A phenylalanine on a beta strand was the landmark of this site on the target, a bacterial DUF1971 domain-containing protein, and the binder set against it was a 120-residue nanobody (VHH). All structures and binding outcomes here were computed, and none came from an assay.

Target sequence: MTQDLVGCSLPDGLIATGSSPVFERGTLPAALQQEHSLAEGFWAVLHVLAGSVRFEDLQTGEIRRISAPGRQVICPLAPHRLIADGQFRCRIDFFKSPISEPG

Starting nanobody: EVQLVESGGRLVRTGGSLRLSCAASGLTSEFDVDSWFRQAPGKEREVVADIVIRLGIMWHADFVKGRFTISRDNAKNTVYLQMNSLKPEDTAVYYCARRTFTGGGVYDHWGQGTQVTVSS

Predicted complex (target, then binder):
Amino acid sequence: MTQDLVGCSLPDGLIATGSSPVFERGTLPAALQQEHSLAEGFWAVLHVLAGSVRFEDLQTGEIRRISAPGRQVICPLAPHRLIADGQFRCRIDFFKSPISEPG
Amino acid sequence: EVQLVESGGRLVRTGGSLRLSCAASGLTSEFDVDSWFRQAPGKEREVVADIVIRLGIMWHADFVKGRFTISRDNAKNTVYLQMNSLKPEDTAVYYCARRTFTGGGVYDHWGQGTQVTVSS
């Protein structure tokens, strides 16, 4: 199941910049469970590999449950957080535009 | 050796805008975090915003949310703090700081600070 933010998709031609380790409920960083966002020019994809995790779009207040196998594209400047209220395994892949970051 | 130098602090009027810069020398690692801190007289330093330099993940403190934005220009090895809708309570010395991946989460590099003063 693929669920994206409204008006948010992963562009072609991005450069992969890294991947998180696989997180579980006990290892998901607390910082990702607080409001955060990606800087302009950066994208990420949350992959839910097992179980489910909730994704809160803090601009709209919408909360989505992302169940395995599922993904959520995260676009620049979209405030969000993860809500870990069950068992899961997930990984986050990070990307950037090939053009210089905004100054 | 990493060195951080802040610039851009000055006197501005309430409601004004200002952009601070933190120029860094030295290499970066995949999970380095740069932060802006501020310290007003008689108060403890407080984090304003963080960025994971190579991944672009940002956090902003609640008291600046919607007004300040951290950003980075990787080509110039420079982190910025764009400050809008400034208030007198934003008056402080602003510092940039870096935690290295090997530093155990402790900030081990600090700039010398740049003074921001917001007048009524």

Numbering runs sequentially along each chain, with no antibody scheme. In the starting model, the binder's CDR2 laid Leu55 against that phenylalanine, target Phe94, and Ile57 against target His36 and Phe94. Binder Gly56 and Met58 made backbone-to-backbone hydrogen bonds with target Ala39 and Ser37, respectively. Binder Trp59 rested on target Ala31 and His36, while framework Lys65 formed a salt bridge with target Glu35. All edits were made in the binder, and this design served as the first running best.

## Step 1: p.Met58Leu

Carrying p.Met58Leu, the binder was predicted to be severely impaired relative to the running best. In CDR2, Met58 had lain against target Ser37 and Ala39, but the leucine variant could not be placed reliably on the target. Leucine's forked side chain may have fitted less well than unbranched methionine, though there were no new contacts to check that against. The edit was dropped.

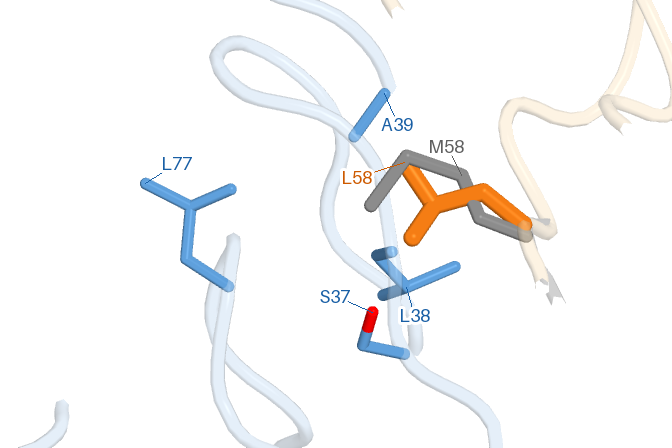
The p.Met58Leu edit, with the old side chain in gray, the new one in orange, and target Ser37, Leu38, Ala39 and Leu77 in blue. These views use one predicted model apiece and draw its polar contacts as dashes; the discussion ignores those that don't recur across predictions.

## Step 2: p.Glu30Leu

Judged against the running best, the p.Glu30Leu variant had a firmer predicted hold. In CDR1, Glu30 had grazed target strand residues Thr17 and Gly18, and leucine only brushed Thr17. Such faint contacts explained little, although removing a charge from the rim may have lowered the cost of shedding water there. This variant became the running best.

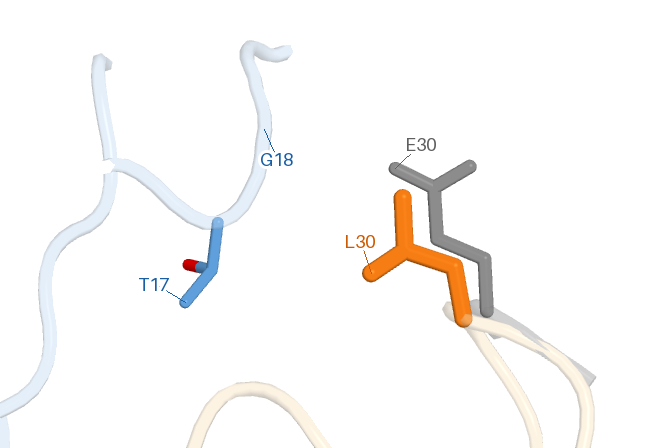
The p.Glu30Leu edit beside target Thr17 and Gly18.

## Step 3: p.Met58Ile

In this binder, p.Met58Ile left predicted binding about the same. Isoleucine preserved the backbone hydrogen bond to target Ser37 and the packing against Ser37 and Ala39, and it also reached Leu38. A branched side chain could evidently fit here, but the added contact brought no clear benefit, so Met58 stayed.

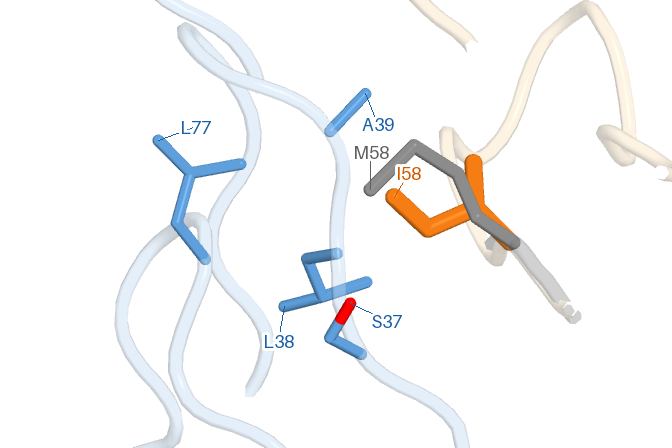
The p.Met58Ile edit with target Ser37, Leu38, Ala39 and Leu77.

## Step 4: p.Met58Leu

With p.Met58Leu, now on the Leu30 background, the binder was expected to bind less avidly than the running best. Leucine kept the backbone bond to target Ser37 and the contact with Ala39, but no longer nestled against Ser37. Since its isomer isoleucine had been tolerated, shape probably mattered more than hydrophobicity alone. The edit was set aside.

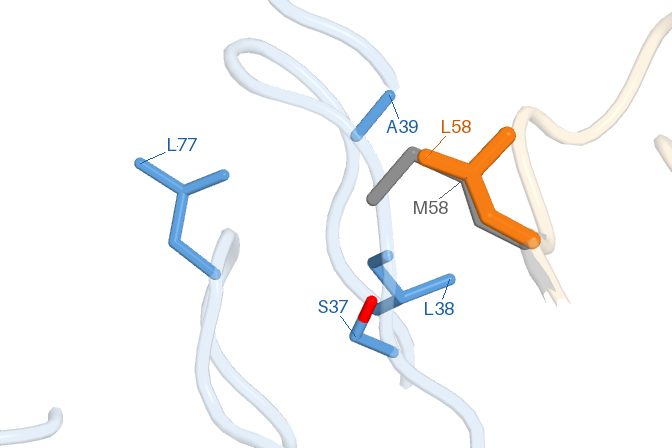
The p.Met58Leu edit near target Ser37, Leu38, Ala39 and Leu77.

## Step 5: p.Gly56Tyr and p.Met58Thr

The variant with p.Gly56Tyr and p.Met58Thr, set against the running best, was a far weaker predicted binder. Both CDR2 positions had paired their backbones with the target, at Ala39 and Ser37, and no trustworthy binding arrangement remained. One edit added a large ring while the other shortened a nonpolar chain and added a hydroxyl. Their effects could not be separated, and neither was kept.

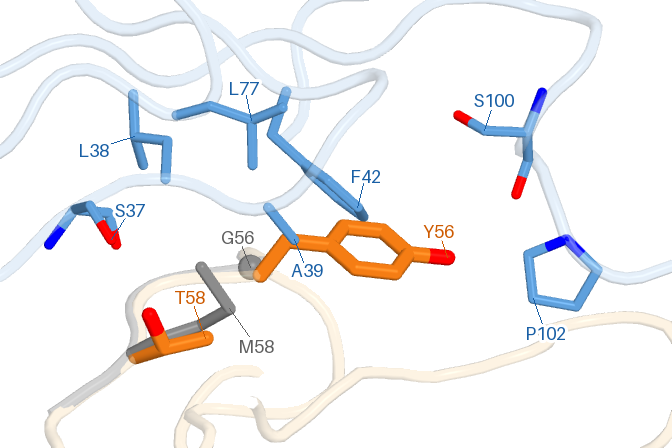
The p.Gly56Tyr and p.Met58Thr variant laid onto the earlier design's pose, with target residues including Ser37, Leu38, Ala39 and Phe42.

## Step 6: p.Met58Ala

Carrying p.Met58Ala, the binder was greatly impaired in computed binding compared with the running best. The backbone bond to target Ser37 survived, but alanine's methyl group gave up the packing against Ser37 and Ala39. The nanobody shifted, and its framework Arg72 met target Phe42. Methionine's side chain may therefore have helped seat the loop, and it was retained.

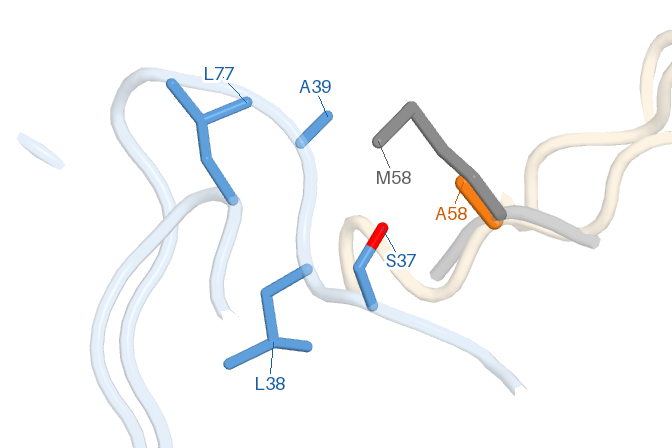
The p.Met58Ala edit with target Ser37, Leu38, Ala39 and Leu77.

## Step 7: p.Leu30Arg and p.Met58Leu

Next to the running best, the variant with p.Leu30Arg and p.Met58Leu had a much looser modelled hold. Binder Leu30 had skimmed target Thr17 and Met58 had covered target Ser37 and Ala39, but now the complex could not be modelled with confidence. Arginine returned a charge to the rim, yet Leu58 alone had already been unfavorable, so arginine's share was unknown. Both edits were dropped.

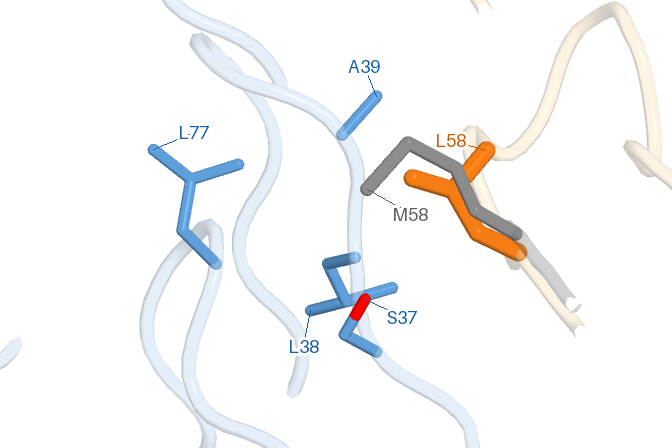
The p.Met58Leu edit of this pair, beside target Ser37, Leu38, Ala39 and Leu77.

## Step 8: p.Asp34Leu

Made in the running best, p.Asp34Leu boosted predicted binding. Neither residue at this CDR1 position touched the target consistently, so the effect was probably indirect, perhaps through a nonpolar side chain changing how the binder's loops settled.

Elsewhere, binder Arg72 came to rest on target Phe42, and Phe101 of CDR3 on target Pro29 and Leu32. In exchange, binder Met58 and Lys65 lost their packing against target Ser37 and Glu35, respectively. Leu34 was carried forward with Leu30.

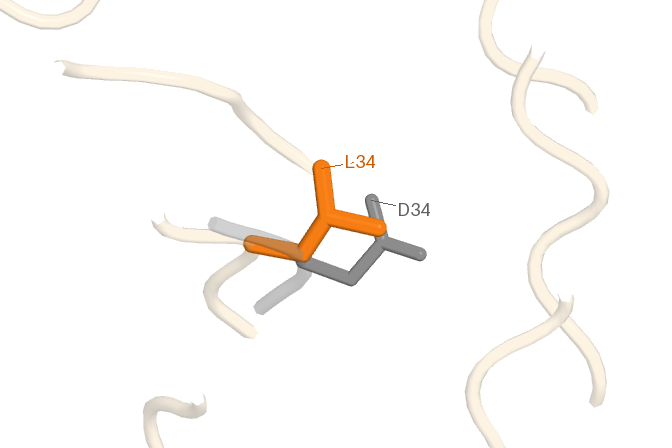
The p.Asp34Leu edit, with no target residue close enough to be drawn.

## Step 9: p.Gly56Tyr

With p.Gly56Tyr alone, the binder was expected to bind far less avidly than the running best. Glycine had hydrogen-bonded to the backbone of target Ala39, whereas the tyrosine variant found no dependable placement. Glycine permits close approach and backbone angles that other residues adopt poorly, and either property could have mattered. Gly56 stayed.

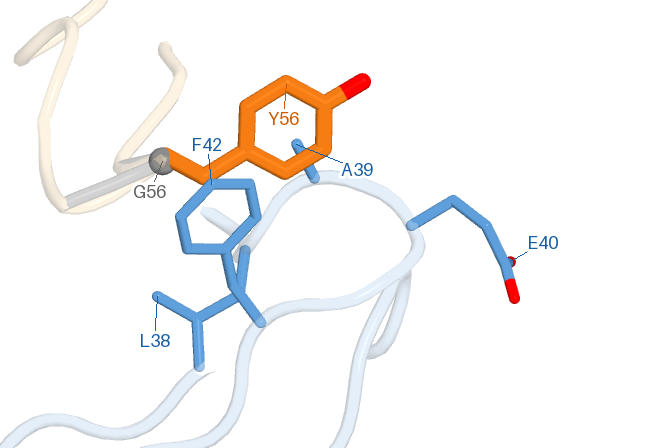
The p.Gly56Tyr variant laid onto the earlier design's pose, with target Leu38, Ala39, Glu40 and Phe42.

## Step 10: p.Met58Ala

The p.Met58Ala variant, set against a running best that now held Leu34, was a weaker binder in the model. Alanine again kept the backbone bond to target Ser37 and lost touch with Ala39. Binder Leu55 gained packing on target Thr17, as did binder Lys65 on target Glu35, and binder Asn74 hydrogen-bonded to the backbone of target Ser97. These additions apparently did not make up for the methionine, and the edit was discarded.

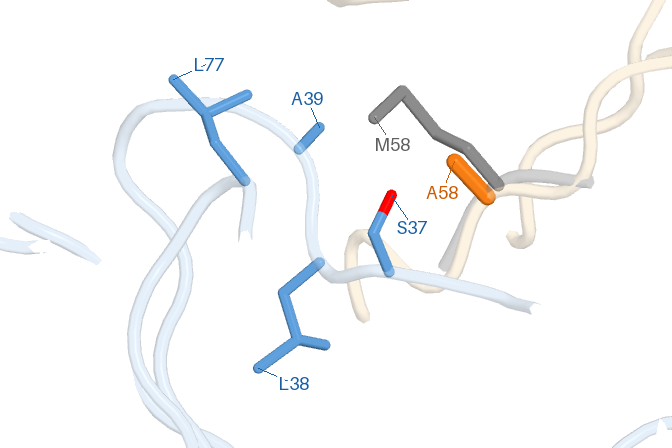
The p.Met58Ala edit facing target Ser37, Leu38, Ala39 and Leu77.

## Step 11: p.Gly56Ile

Carrying p.Gly56Ile, the binder fell far behind the running best in predicted binding. Where glycine had paired with target Ala39, the model no longer offered a credible interface. Isoleucine branches right beside the backbone and restricts its angles, which plausibly conflicted with the shape of CDR2. The running best stood.

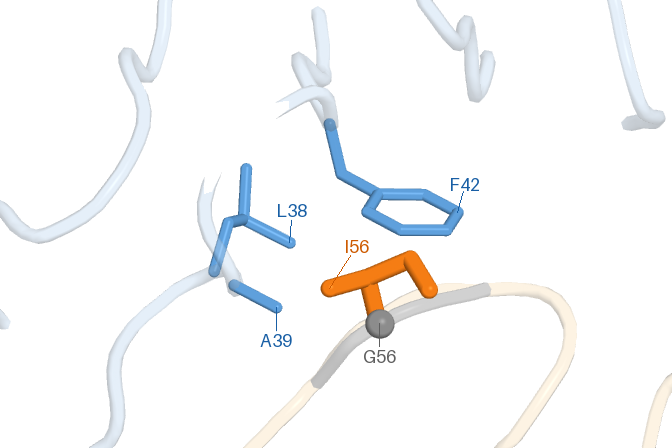
The p.Gly56Ile variant laid onto the earlier design's pose, with target Leu38, Ala39 and Phe42.

## Step 12: p.Gly56Lys

Judged against the running best, the p.Gly56Lys variant's computed hold was much looser. Its position on the target was too uncertain to say what became of the bond to target Ala39. A flexible, charged chain had fared like the aromatic and branched ones, suggesting that losing glycine mattered more than the replacement's chemistry. Lysine was not kept.

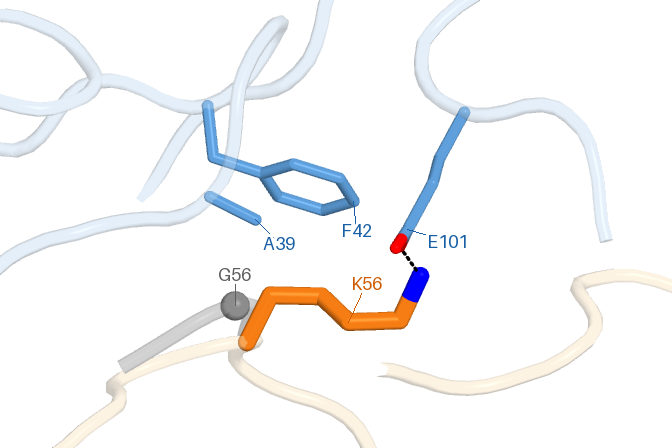
The p.Gly56Lys edit with target Ala39, Phe42 and Glu101.

## Step 13: p.Leu55Ala

In the running best, p.Leu55Ala sharply reduced predicted binding. Alanine at this CDR2 position still touched target Phe94, and binder Leu30 and Phe31 gained contacts with target Gly18 and Ser20. A methyl group covers much less of an aromatic ring than leucine can, so the surviving contact was probably worth less. Leu55 remained.

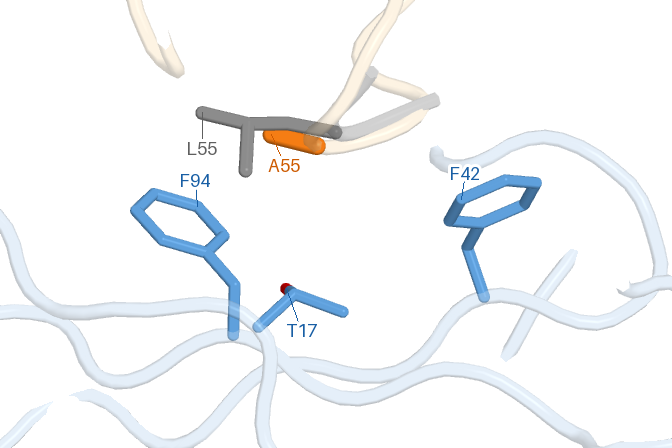
The p.Leu55Ala edit among target Thr17, Phe42 and Phe94.

## Step 14: p.Trp59Gly

With p.Trp59Gly, the binder was predicted to bind less avidly than the running best. This CDR2 tryptophan had hydrogen-bonded to the backbone of Ala31, in a target helix, and leaned on target Ala31 and His36. Glycine merely grazed target Glu35. An indole offers both a broad face and a hydrogen-bond donor, and a new contact between binder Thr102 and target Pro21 seemingly could not replace it. The edit was dropped.

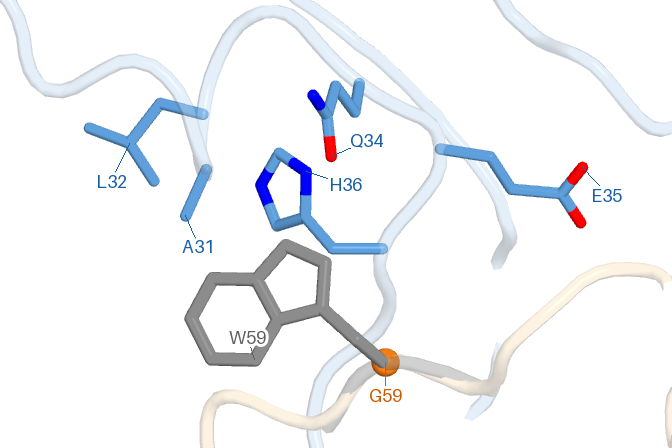
The p.Trp59Gly edit with target Ala31, Leu32, Gln34, Glu35 and His36.

## Step 15: p.Leu55Met

The p.Leu55Met variant was computed to be a much weaker binder than the running best. Methionine kept leucine's contact with target Phe94 and added target Gly18, so the contacts did not explain the loss. Taken with the alanine result, this suggested a preference for leucine's compact bulk over a smaller or more flexible chain. Leu55 stayed.

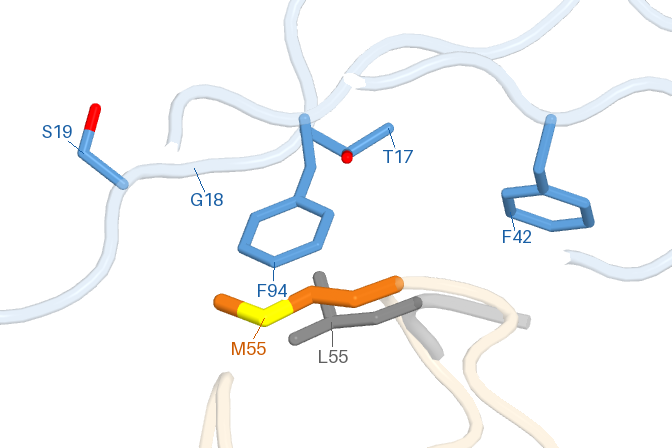
The p.Leu55Met edit beside target Thr17, Gly18, Ser19, Phe42 and Phe94.

## Step 16: p.Gly56Leu

Carrying p.Gly56Leu, the binder was heavily impaired in modelled binding relative to the running best. Glycine's backbone pairing with target Ala39 gave way to a complex too uncertain to interpret. Leucine branches farther out than isoleucine, so branching beside the backbone was unlikely to be the whole problem. The edit was left behind.

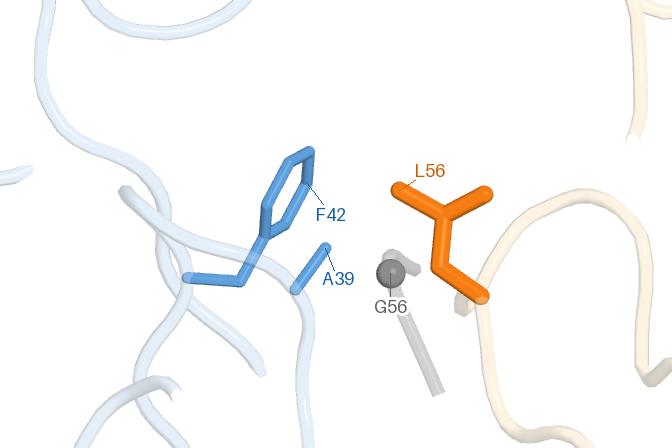
The p.Gly56Leu edit near target Ala39 and Phe42.

## Step 17: p.Phe101Leu and p.Thr102Leu

Compared with the running best, the variant with p.Phe101Leu and p.Thr102Leu had a firmer predicted hold. In CDR3, Phe101 had touched target Pro29 and Leu32, and Leu101 kept only Pro29. Binder Thr102 had lacked a lasting contact, whereas Leu102 settled against Pro21 and Phe23 in a target loop. Binder Leu30 and Phe31 also picked up target Gly18 and Ser20.

Proline and phenylalanine rings offer nonpolar surfaces that should suit leucine better than threonine. Neither edit was tried alone, however, so the credit belonged to the pair, and both were carried forward.

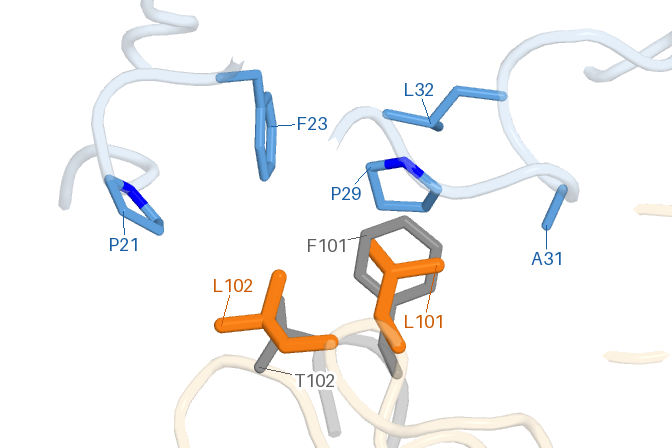
The p.Phe101Leu and p.Thr102Leu edits with target Pro21, Phe23, Pro29, Ala31 and Leu32.

## Step 18: p.Gly56Phe

In this new running best, p.Gly56Phe reduced predicted binding. Phenylalanine preserved the backbone bond to target Ala39 and laid its ring against Ala39 and Phe42. Meanwhile, binder Ile57 lost target Leu38 and binder Arg72 lost target Phe42, so the ring seemed to fit at its neighbors' expense. The penalty was milder than for other replacements of Gly56, but the background had changed too. Glycine was retained.

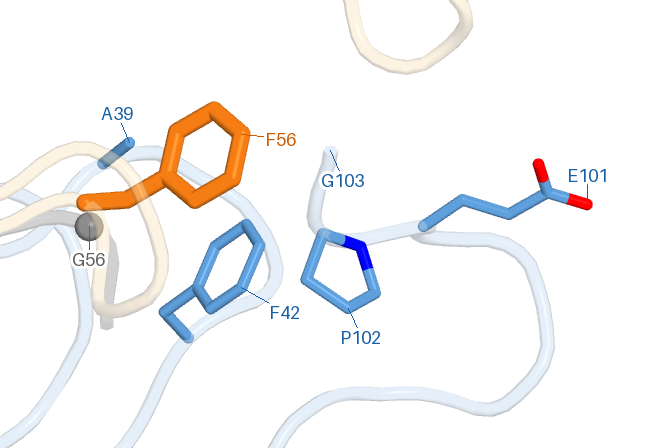
The p.Gly56Phe edit with target Ala39, Phe42, Glu101, Pro102 and Gly103.

## Step 19: p.Arg54Ala

With p.Arg54Ala, the binder was expected to bind less avidly than the running best. Arginine and alanine at this CDR2 position both made only glancing contact with target Phe42, which left the result unexplained. Arginine may have supported the loop or contributed through its charge. The edit was not adopted.

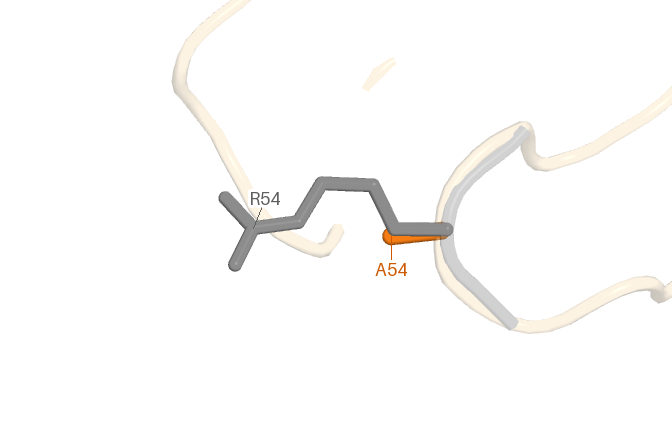
The p.Arg54Ala edit, with no target residue near enough to be drawn.

## The overall best and what the predictions favored

The overall best carried p.Glu30Leu, p.Asp34Leu, p.Phe101Leu and p.Thr102Leu, and was predicted to bind far better than the start, with a confidently modelled interface.

Final nanobody: EVQLVESGGRLVRTGGSLRLSCAASGLTSLFDVLSWFRQAPGKEREVVADIVIRLGIMWHADFVKGRFTISRDNAKNTVYLQMNSLKPEDTAVYYCARRTLLGGGVYDHWGQGTQVTVSS

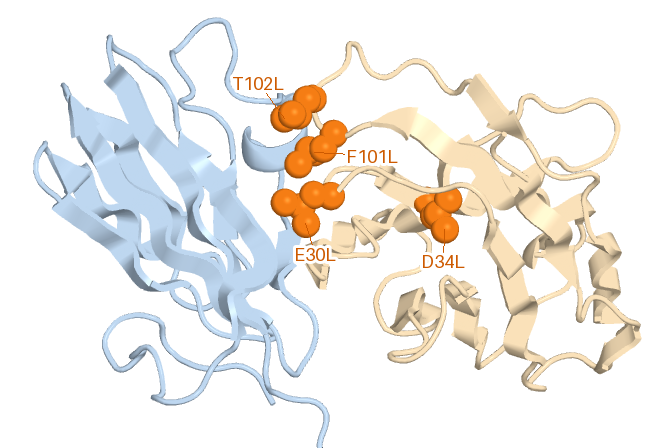
The whole final complex, with the target in pale blue, the binder in pale orange and the side chains that differ from the start as orange spheres.

The predictions favored a CDR2 that paired its backbone with target Ser37 and Ala39 and surrounded those bonds with well-fitted nonpolar side chains. On the binder, that meant leucine at 55 against target Phe94, glycine at 56, methionine or isoleucine at 58 over target Ala39, and tryptophan at 59 against target Ala31 and His36. Binder Ile57 on target His36, Leu38 and Phe94, binder Arg72 on target Phe42, and the salt bridge from binder Lys65 to target Glu35 also belonged to the interface, though no edit tested them.

Around that core, the models preferred leucine to acidic residues at binder positions 30 and 34, and favored leucines together at 101 and 102, facing target Pro29, Pro21 and Phe23. They argued against giving binder position 56 a bulky side chain, swapping Leu55 for methionine or Met58 for leucine, and trimming Arg54, Leu55, Met58 or Trp59, even when new contacts appeared in return.